Student: The target is ricin B lectin from Pseudonocardiaceae, possibly just one domain of it.

Target sequence: MITYYSAYDNDPPGSRAIAHPNARHSQAGGTGTYADPLTLASDPREIAVGTLVYVPTVQKYFVMEDDCESCIAEWGDGRVPHLDLFMPNGNDSSVTACQHQLTPEGRVTVELNPPPGRTVSSTPLYSGGRCFSG

Starting minibinder: QMVTVTVTFDDESATFEVDENSPALLRYRKYLRDARQQEHRPEFARRRFFRRFVERMKAQVAAERAAA

The predicted pose of the binder on its target:
């Protein structure tokens, strides 16, 4: 299962604090390239901190460096896999609609520990109030 | 400084005293985000999420106090 979050969703709104600030970034961010992957939140028991993940549906790289309490509950209760993907540039309520638009209704195949060189879209997920659903 | 954190679901609550810079406070703030994302789910599922989080929070706070 894949969902999205932004700094707007955090508490306080605008916070980019992450649970594992020594893996790659000191706070949520990234560009989605292999060299500078976007933040991913999950359960560290499901996805080890520092693990790289390529998401083909949005053509971007992510790195595990944050916690997702829903993911932790789901993994602990039934080993349900769940990744929560950081969307940069989200500072208003319009980002929430984009998060829902990008969220797949079904299961999505992702690549753990991908090689460099996967196709990377230069189109942001969300920018300037616009949702880029791919 | 110590701050008071109260986790609430309807008539159930749990209160914690945590340092303002502690991992426990960050954990609570991520719970708030995720609880809001689950508002559409059935009441029993949302209550289970709350109770599971309270258990994890108790363990987290106890571990931080032992390390301090």
């Amino acid at each position: 299962m894949i969902t999205y979050y932004s700094a707007y969703d955090n508490d306080p709104p605008g916070s980019r604090a992450i649970a594992h600030p020594n893996a790659r970034h000191s706070q949520a961010g990234g560009t989605g390239t292999y060299a500078d992957p976007l933040t991913l939140a999950s359960d560290p028991r499901e996805i080890a901190v520092g693990t790289l993940v390529y998401v083909p549906t949005v053509q971007k790289y992510f790195v595990m460096e944050d916690d997702c309490e829903s993911c932790i509950a789901e993994w602990g209760d039934g080993r349900v896999p769940h990744l929560d993907l950081f969307m940069p540039n989200g500072n208003d309520s319009s980002v929430t609609a984009c998060q829902h638009q990008l969220t797949p209704e079904g299961r999505v195949t992702v690549e753990l520990n991908p090689p460099p060189g996967r196709t990377v879209s230069s189109t942001p997920l969300y920018s300037g109030g616009r949702c880029f659903s791919g | 400084q110590m701050v008071t954190v109260t986790v609430t679901f309807d008539d159930e609550s749990a209160t914690f005293e945590v340092d303002e810079n502690s991992p426990a406070l960050l954990r609570y703030r991520k719970y708030l985000r995720d609880a809001r994302q689950q508002e559409h789910r059935p009441e029993f599922a949302r209550r289970r999420f709350f109770r599971r989080f309270v258990e994890r929070m108790k363990a987290q706070v106890a571990a931080e106090r032992a390390a301090a």

Tutor: Nothing here comes from an assay; every structure and every effect on binding is a model's prediction.

Student: The first design has D34N, in the binder's first helix. D34 hydrogen-bonds to the backbone of target E69 and S70 and sits near target D84. Is the predicted effect on affinity positive, negative, or null?

Tutor: Positive, so this becomes the parent sequence. N34 keeps those hydrogen bonds and also packs against target C68. A neutral amide probably avoids repelling D84.

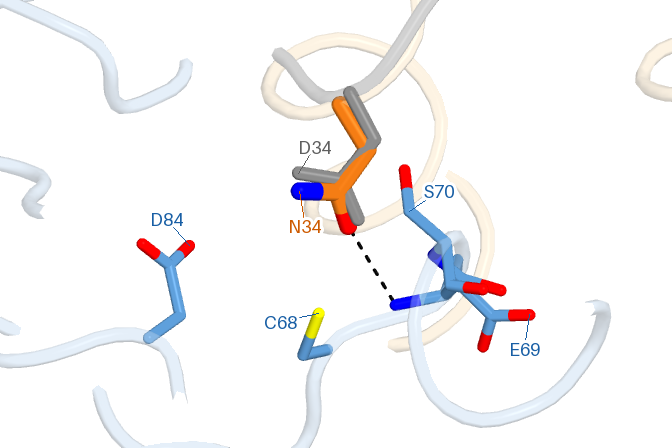
D34N beside target C68, E69, S70 and D84, with the old side chain gray, the new one orange and target residues blue. Each close-up shows one of several predicted models, with close polar atoms joined by dashes; the text follows the consensus of the predictions, so the two can differ.

Student: Next come Q37S and F49L. Q37 grazes target Y4, Y5, D9 and D84, while F49, in the second helix, rests on E69, S70 and A73. Where is this design predicted to land relative to the parent sequence?

Tutor: Above it, and both changes carry forward. S37 packs against Y5 and D9, and L49 gives up A73. Binder N34 now hydrogen-bonds to D84, and binder H40 to target H100. Smaller side chains may let the helices settle closer, though neither change is isolated.

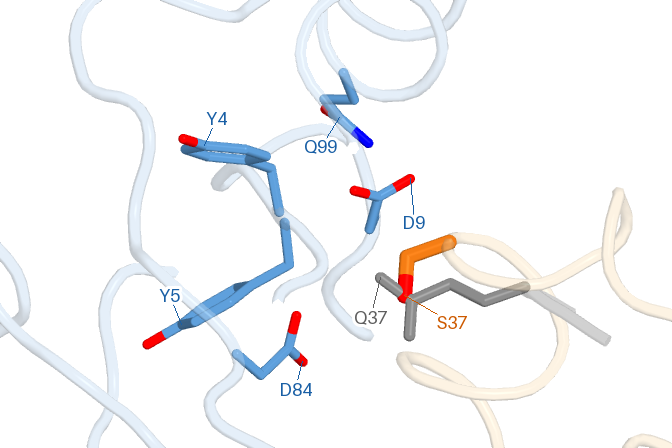
Q37S with target Y5, D9 and D84.

Student: Binder R29 forms a salt bridge with D11, in a target loop. Up, down, or flat: predicted binding after R29E?

Tutor: Far down. E29 scarcely reaches D11. Reversing the charge likely turns attraction into repulsion.

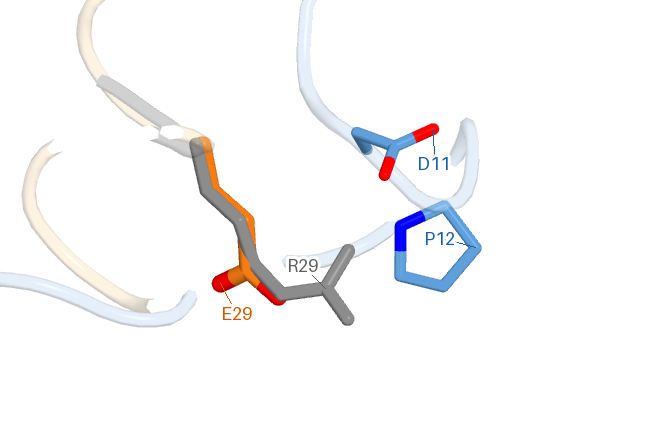
R29E with target D11 and P12.

Student: Binder R33 lies against target Y5, D9 and N10, pairs with D66 and hydrogen-bonds to the D67 backbone. Is the modelled effect of R33I positive, negative, or null?

Tutor: Strongly negative. The model no longer places the binder with confidence. Short, nonpolar isoleucine presumably cannot replace arginine's reach and charge in this acidic site.

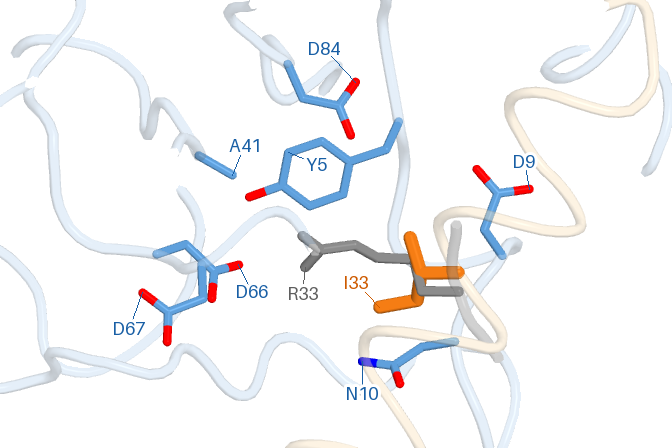
R33I with target Y5, D9, D66 and D67.

Student: Now R27Q with R33Q. R27 makes a salt bridge to target E69, and R33 to D66. Where do the predictions put this design?

Tutor: Far below the parent sequence, with no reliable binding arrangement. Glutamine can hydrogen-bond but is uncharged, so lost salt bridges are a plausible cause. R27's share is unknown.

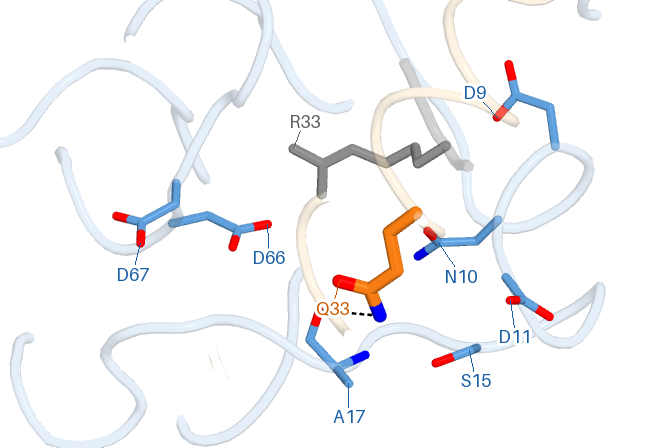
R33Q with target D9, N10, D66 and D67.

Student: In the second helix, F53 brushes target E69, while R56 pairs with E69 and touches I72. Is predicted binding up, down, or flat after F53W and R56M?

Tutor: Flat, so the parent sequence stays. W53 hydrogen-bonds to E69, and M56 lies against I72 and A73. These contacts may offset the lost salt bridge.

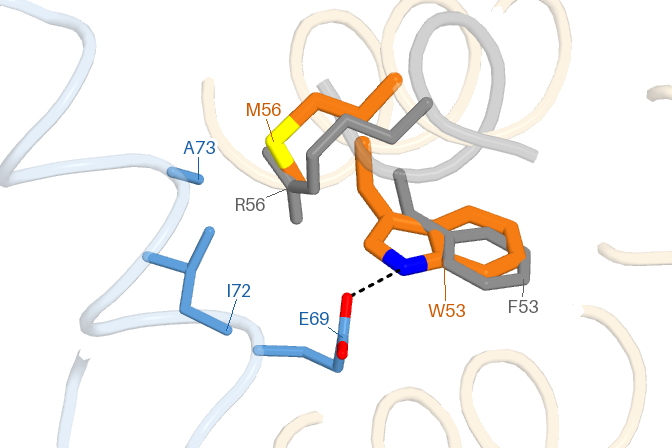
F53W and R56M with target E69, I72 and A73.

Student: What about R33F with E39P? R33 binds target D66 and D67, and E39, in the loop between the binder's helices, hardly touches T96. Is the computed effect positive, negative, or null?

Tutor: Very negative, and the binder's placement becomes uncertain. Proline may distort the loop, but losing R33 could be explanation enough.

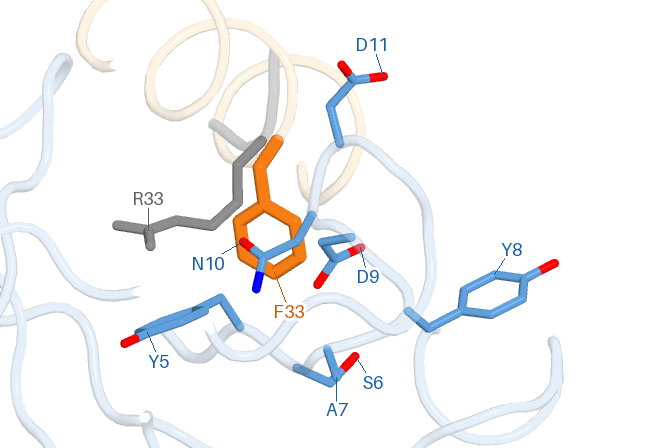
R33F laid onto the earlier design's pose, with target Y5, D9 and N10.

Student: Next are L25M and H40Y. L25 has no steady target contact, and H40, in the binder's loop, hydrogen-bonds and packs with target H100. Where is this design expected to land?

Tutor: Above the parent sequence, which it replaces. M25 still makes no steady contact, and Y40 packs against H100 without the hydrogen bond. The larger ring may fit better, but the contacts don't explain the gain or say which change provides it.

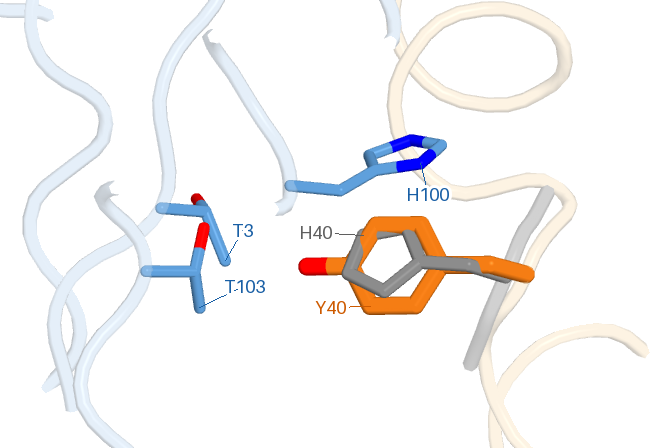
H40Y with target T3, H100 and T103.

Student: Binder N34 hydrogen-bonds to target D84 and the backbone of E69 and S70. Up, down, or flat: modelled binding after N34R?

Tutor: Sharply down, with no dependable pose. Although the surroundings are acidic, arginine is probably too long for a spot so near the target's backbone.

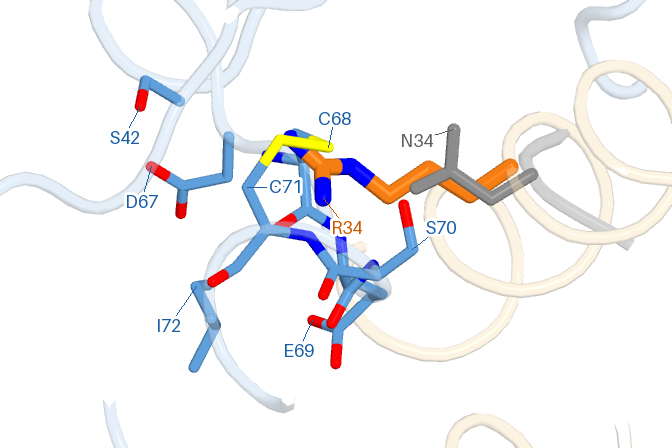
N34R laid onto the earlier design's pose, with target C68, E69 and S70.

Student: Binder S37 sits against target Y5 and D9. Is the predicted effect of S37T positive, negative, or null?

Tutor: Negative. T37 keeps D9 but loses Y5, and binder Q38 loses its hydrogen bond to target S70. The extra methyl group may nudge the helix out of position.

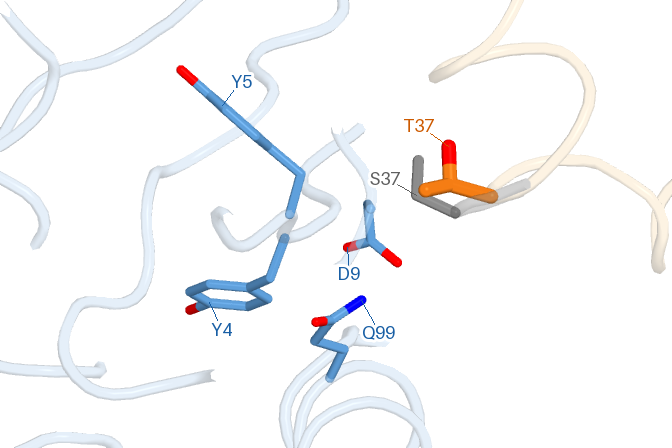
S37T with target Y4, Y5 and D9.

Student: Now R48K with R51E, in the second helix. R48 touches target A73 and pairs with D77; R51 has no steady partner. Where does the model place this design?

Tutor: On par with the parent sequence, so neither change is kept. K48 preserves the salt bridge and also touches E74, while E51 stays clear of the target. Retaining the charge at 48 seems sufficient.

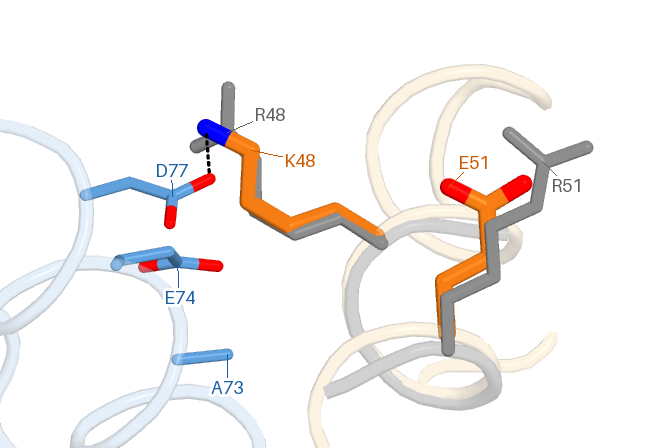
R48K and R51E with target A73, E74 and D77.

Student: Binder L32 rests on target D11, and R33 reaches D66. Is expected binding up, down, or flat with L32F and R33F?

Tutor: Far down, and no convincing complex emerges. Phenylalanine at 33 cannot pair with D66, which likely masks anything L32F does.

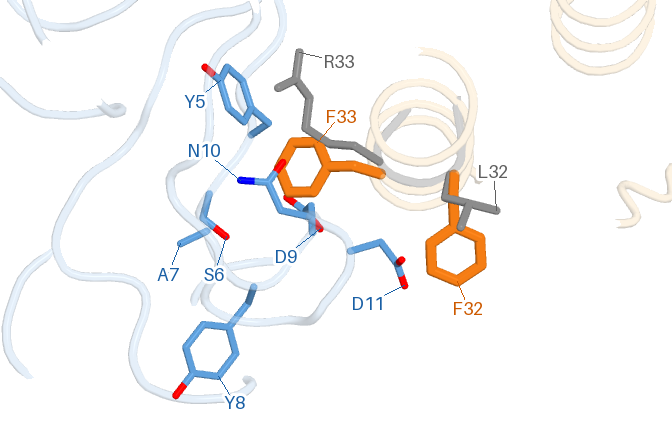
L32F and R33F laid onto the earlier design's pose, with target Y5, D9 and D11.

Student: Next, Y28F and R52H. Y28 has no lasting target contact, while R52 touches A73 and forms a salt bridge with D77. Is the predicted effect positive, negative, or null?

Tutor: Negative. F28 remains out of contact, and H52 lies against I72 and A73 but loses D77. That lost charge pair is the likelier cause, though the changes aren't separated.

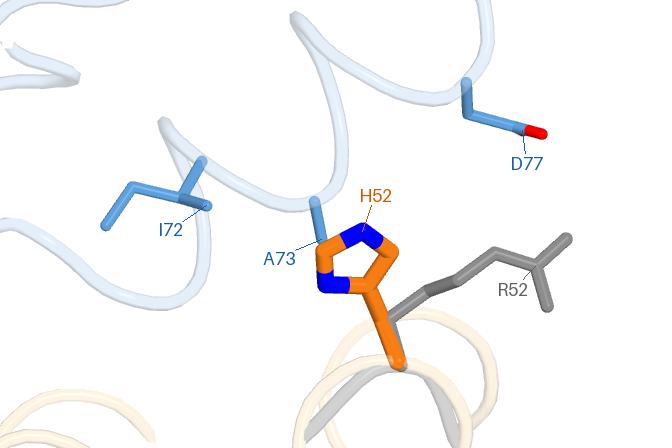
R52H with target I72, A73 and D77.

Student: Binder K30 pairs with target D66, hydrogen-bonds to the A17 backbone and touches I18. S37 sits on Y5 and D9. Where is a design with K30A and S37E predicted to land?

Tutor: Far below the parent sequence, without a trustworthy pose. Alanine cannot make lysine's polar contacts, and glutamate brings bulk and negative charge near D9. Either could be responsible.

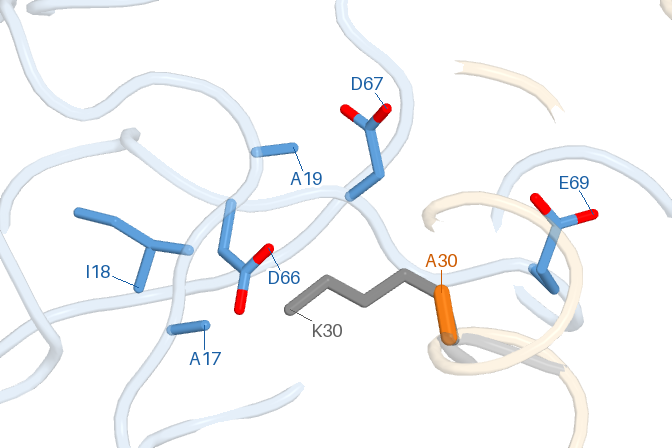
K30A laid onto the earlier design's pose, with target A17, I18 and D66.

Student: Take R48K alone, where arginine contacts target A73 and D77. Is computed binding up, down, or flat?

Tutor: Flat, and the parent sequence stands. K48 keeps both contacts, including the salt bridge, suggesting that either basic residue serves here.

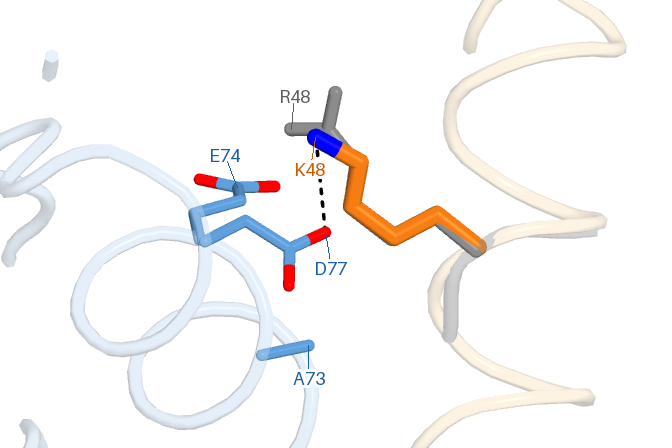
R48K with target A73, E74 and D77.

Student: N34D and Y40H restore starting residues. N34 hydrogen-bonds to target E69, S70 and D84, and Y40 leans on H100. Is the modelled effect positive, negative, or null?

Tutor: Negative. H40 regains its hydrogen bond to H100, but D34 again puts negative charge beside D84. Repulsion fits the first design's result, although Y40H may contribute.

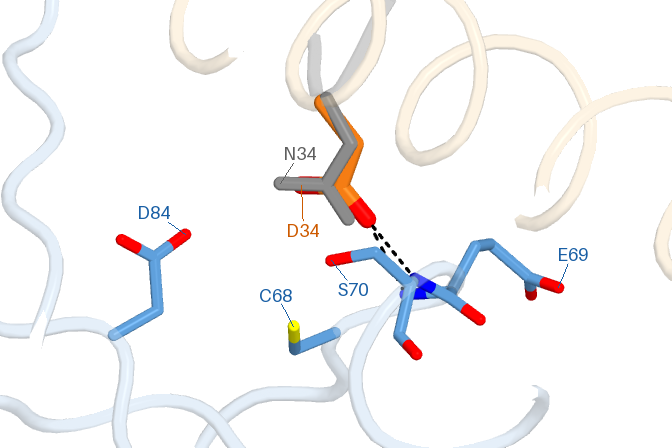
N34D with target C68, E69, S70 and D84.

Student: Now R41H and F53Y. R41, in the binder's loop, touches target M1 and pairs with E74; F53 only skims E69. Where do the predictions put this design?

Tutor: Far below the parent sequence. Y53 packs against E69, but H41 hardly reaches M1 or E74, and binder N34 loses its bond to D84. Losing the E74 salt bridge is the main suspect, since another aromatic at 53 was tolerated, though also in a paired change.

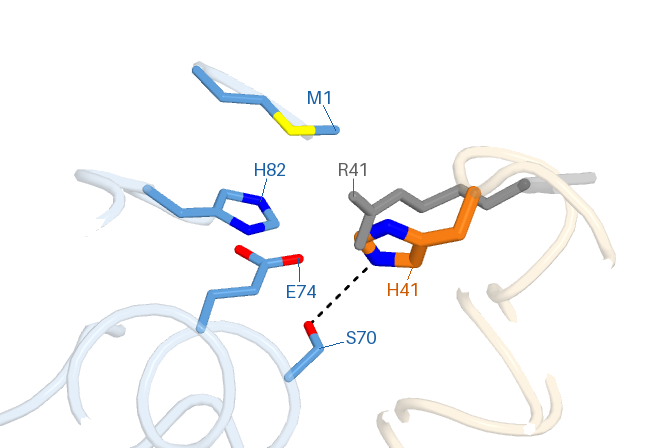
R41H with target M1, S70, E74 and H82.

Student: With R33 bound to target D66 and D67, and F53 grazing E69, is predicted binding up, down, or flat after R33Y and F53I?

Tutor: Steeply down, with the binder's position unresolved. Tyrosine's hydroxyl probably cannot stand in for arginine's charge. F53I can't be judged separately.

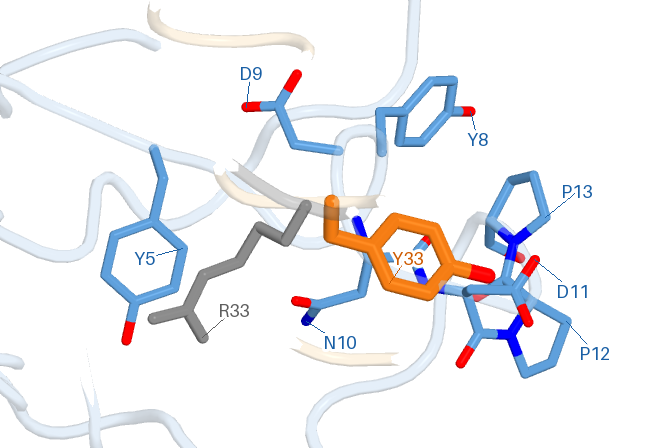
R33Y laid onto the earlier design's pose, with target Y5, D9 and N10.

Student: Binder R51 has no steady target contact. Is the predicted effect of R51E alone positive, negative, or null?

Tutor: Null, so it isn't kept. E51 makes no steady contact either. Unlike at 29, charge reversal seems harmless here, probably because no target acid is close.

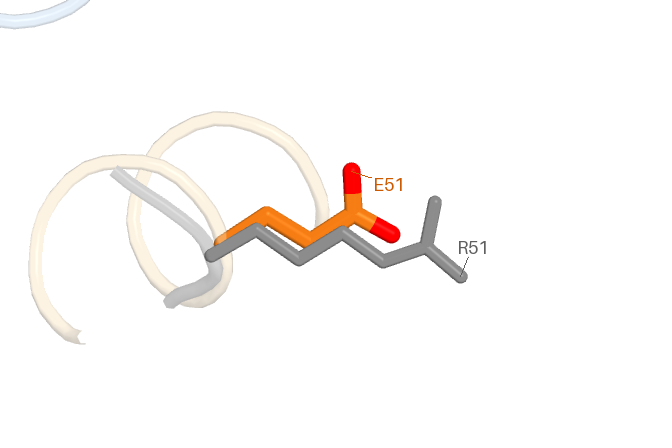
R51E, with no target residue near enough to draw.

Student: Which design is best overall?

Tutor: The one carrying L25M, D34N, Q37S, H40Y and F49L. It is predicted to bind far better than the start, with a confidently modelled interface.

Its sequence is: QMVTVTVTFDDESATFEVDENSPAMLRYRKYLRNARSQEYRPEFARRRLFRRFVERMKAQVAAERAAA

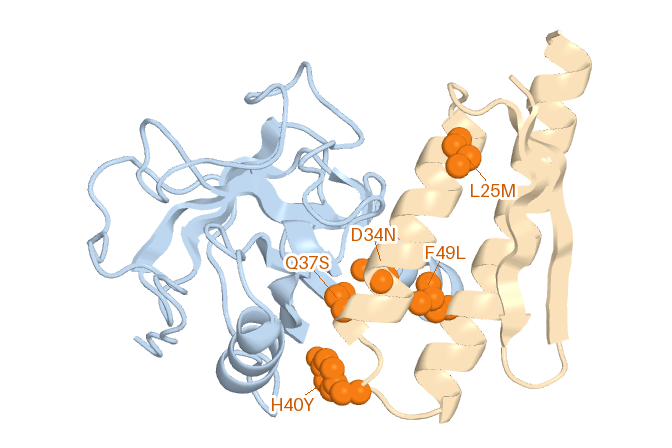
The whole final complex, with the target pale blue, the binder pale orange and side chains that differ from the start as orange spheres.

Student: What does this target want from a binder?

Tutor: The predictions favor positive side chains that reach its acidic residues. On the binder's first helix, R29 meets target D11 and R33 meets D66; every design replacing either fares far worse. Paired changes suggest also keeping K30 for D66, R41 for E74 and R52 for D77. Position 48 accepts arginine or lysine, while 51 tolerates even glutamate.

Where the first helix runs close to the target, the predictions favor compact, neutral, polar residues: asparagine at 34 and serine at 37. Tyrosine at 40 against H100 and leucine at 49 against E69 and S70 belong to the best design, though neither is isolated. Avoid acids facing D11 or D84, extra bulk at 34 or 37, and uncharged replacements for R33.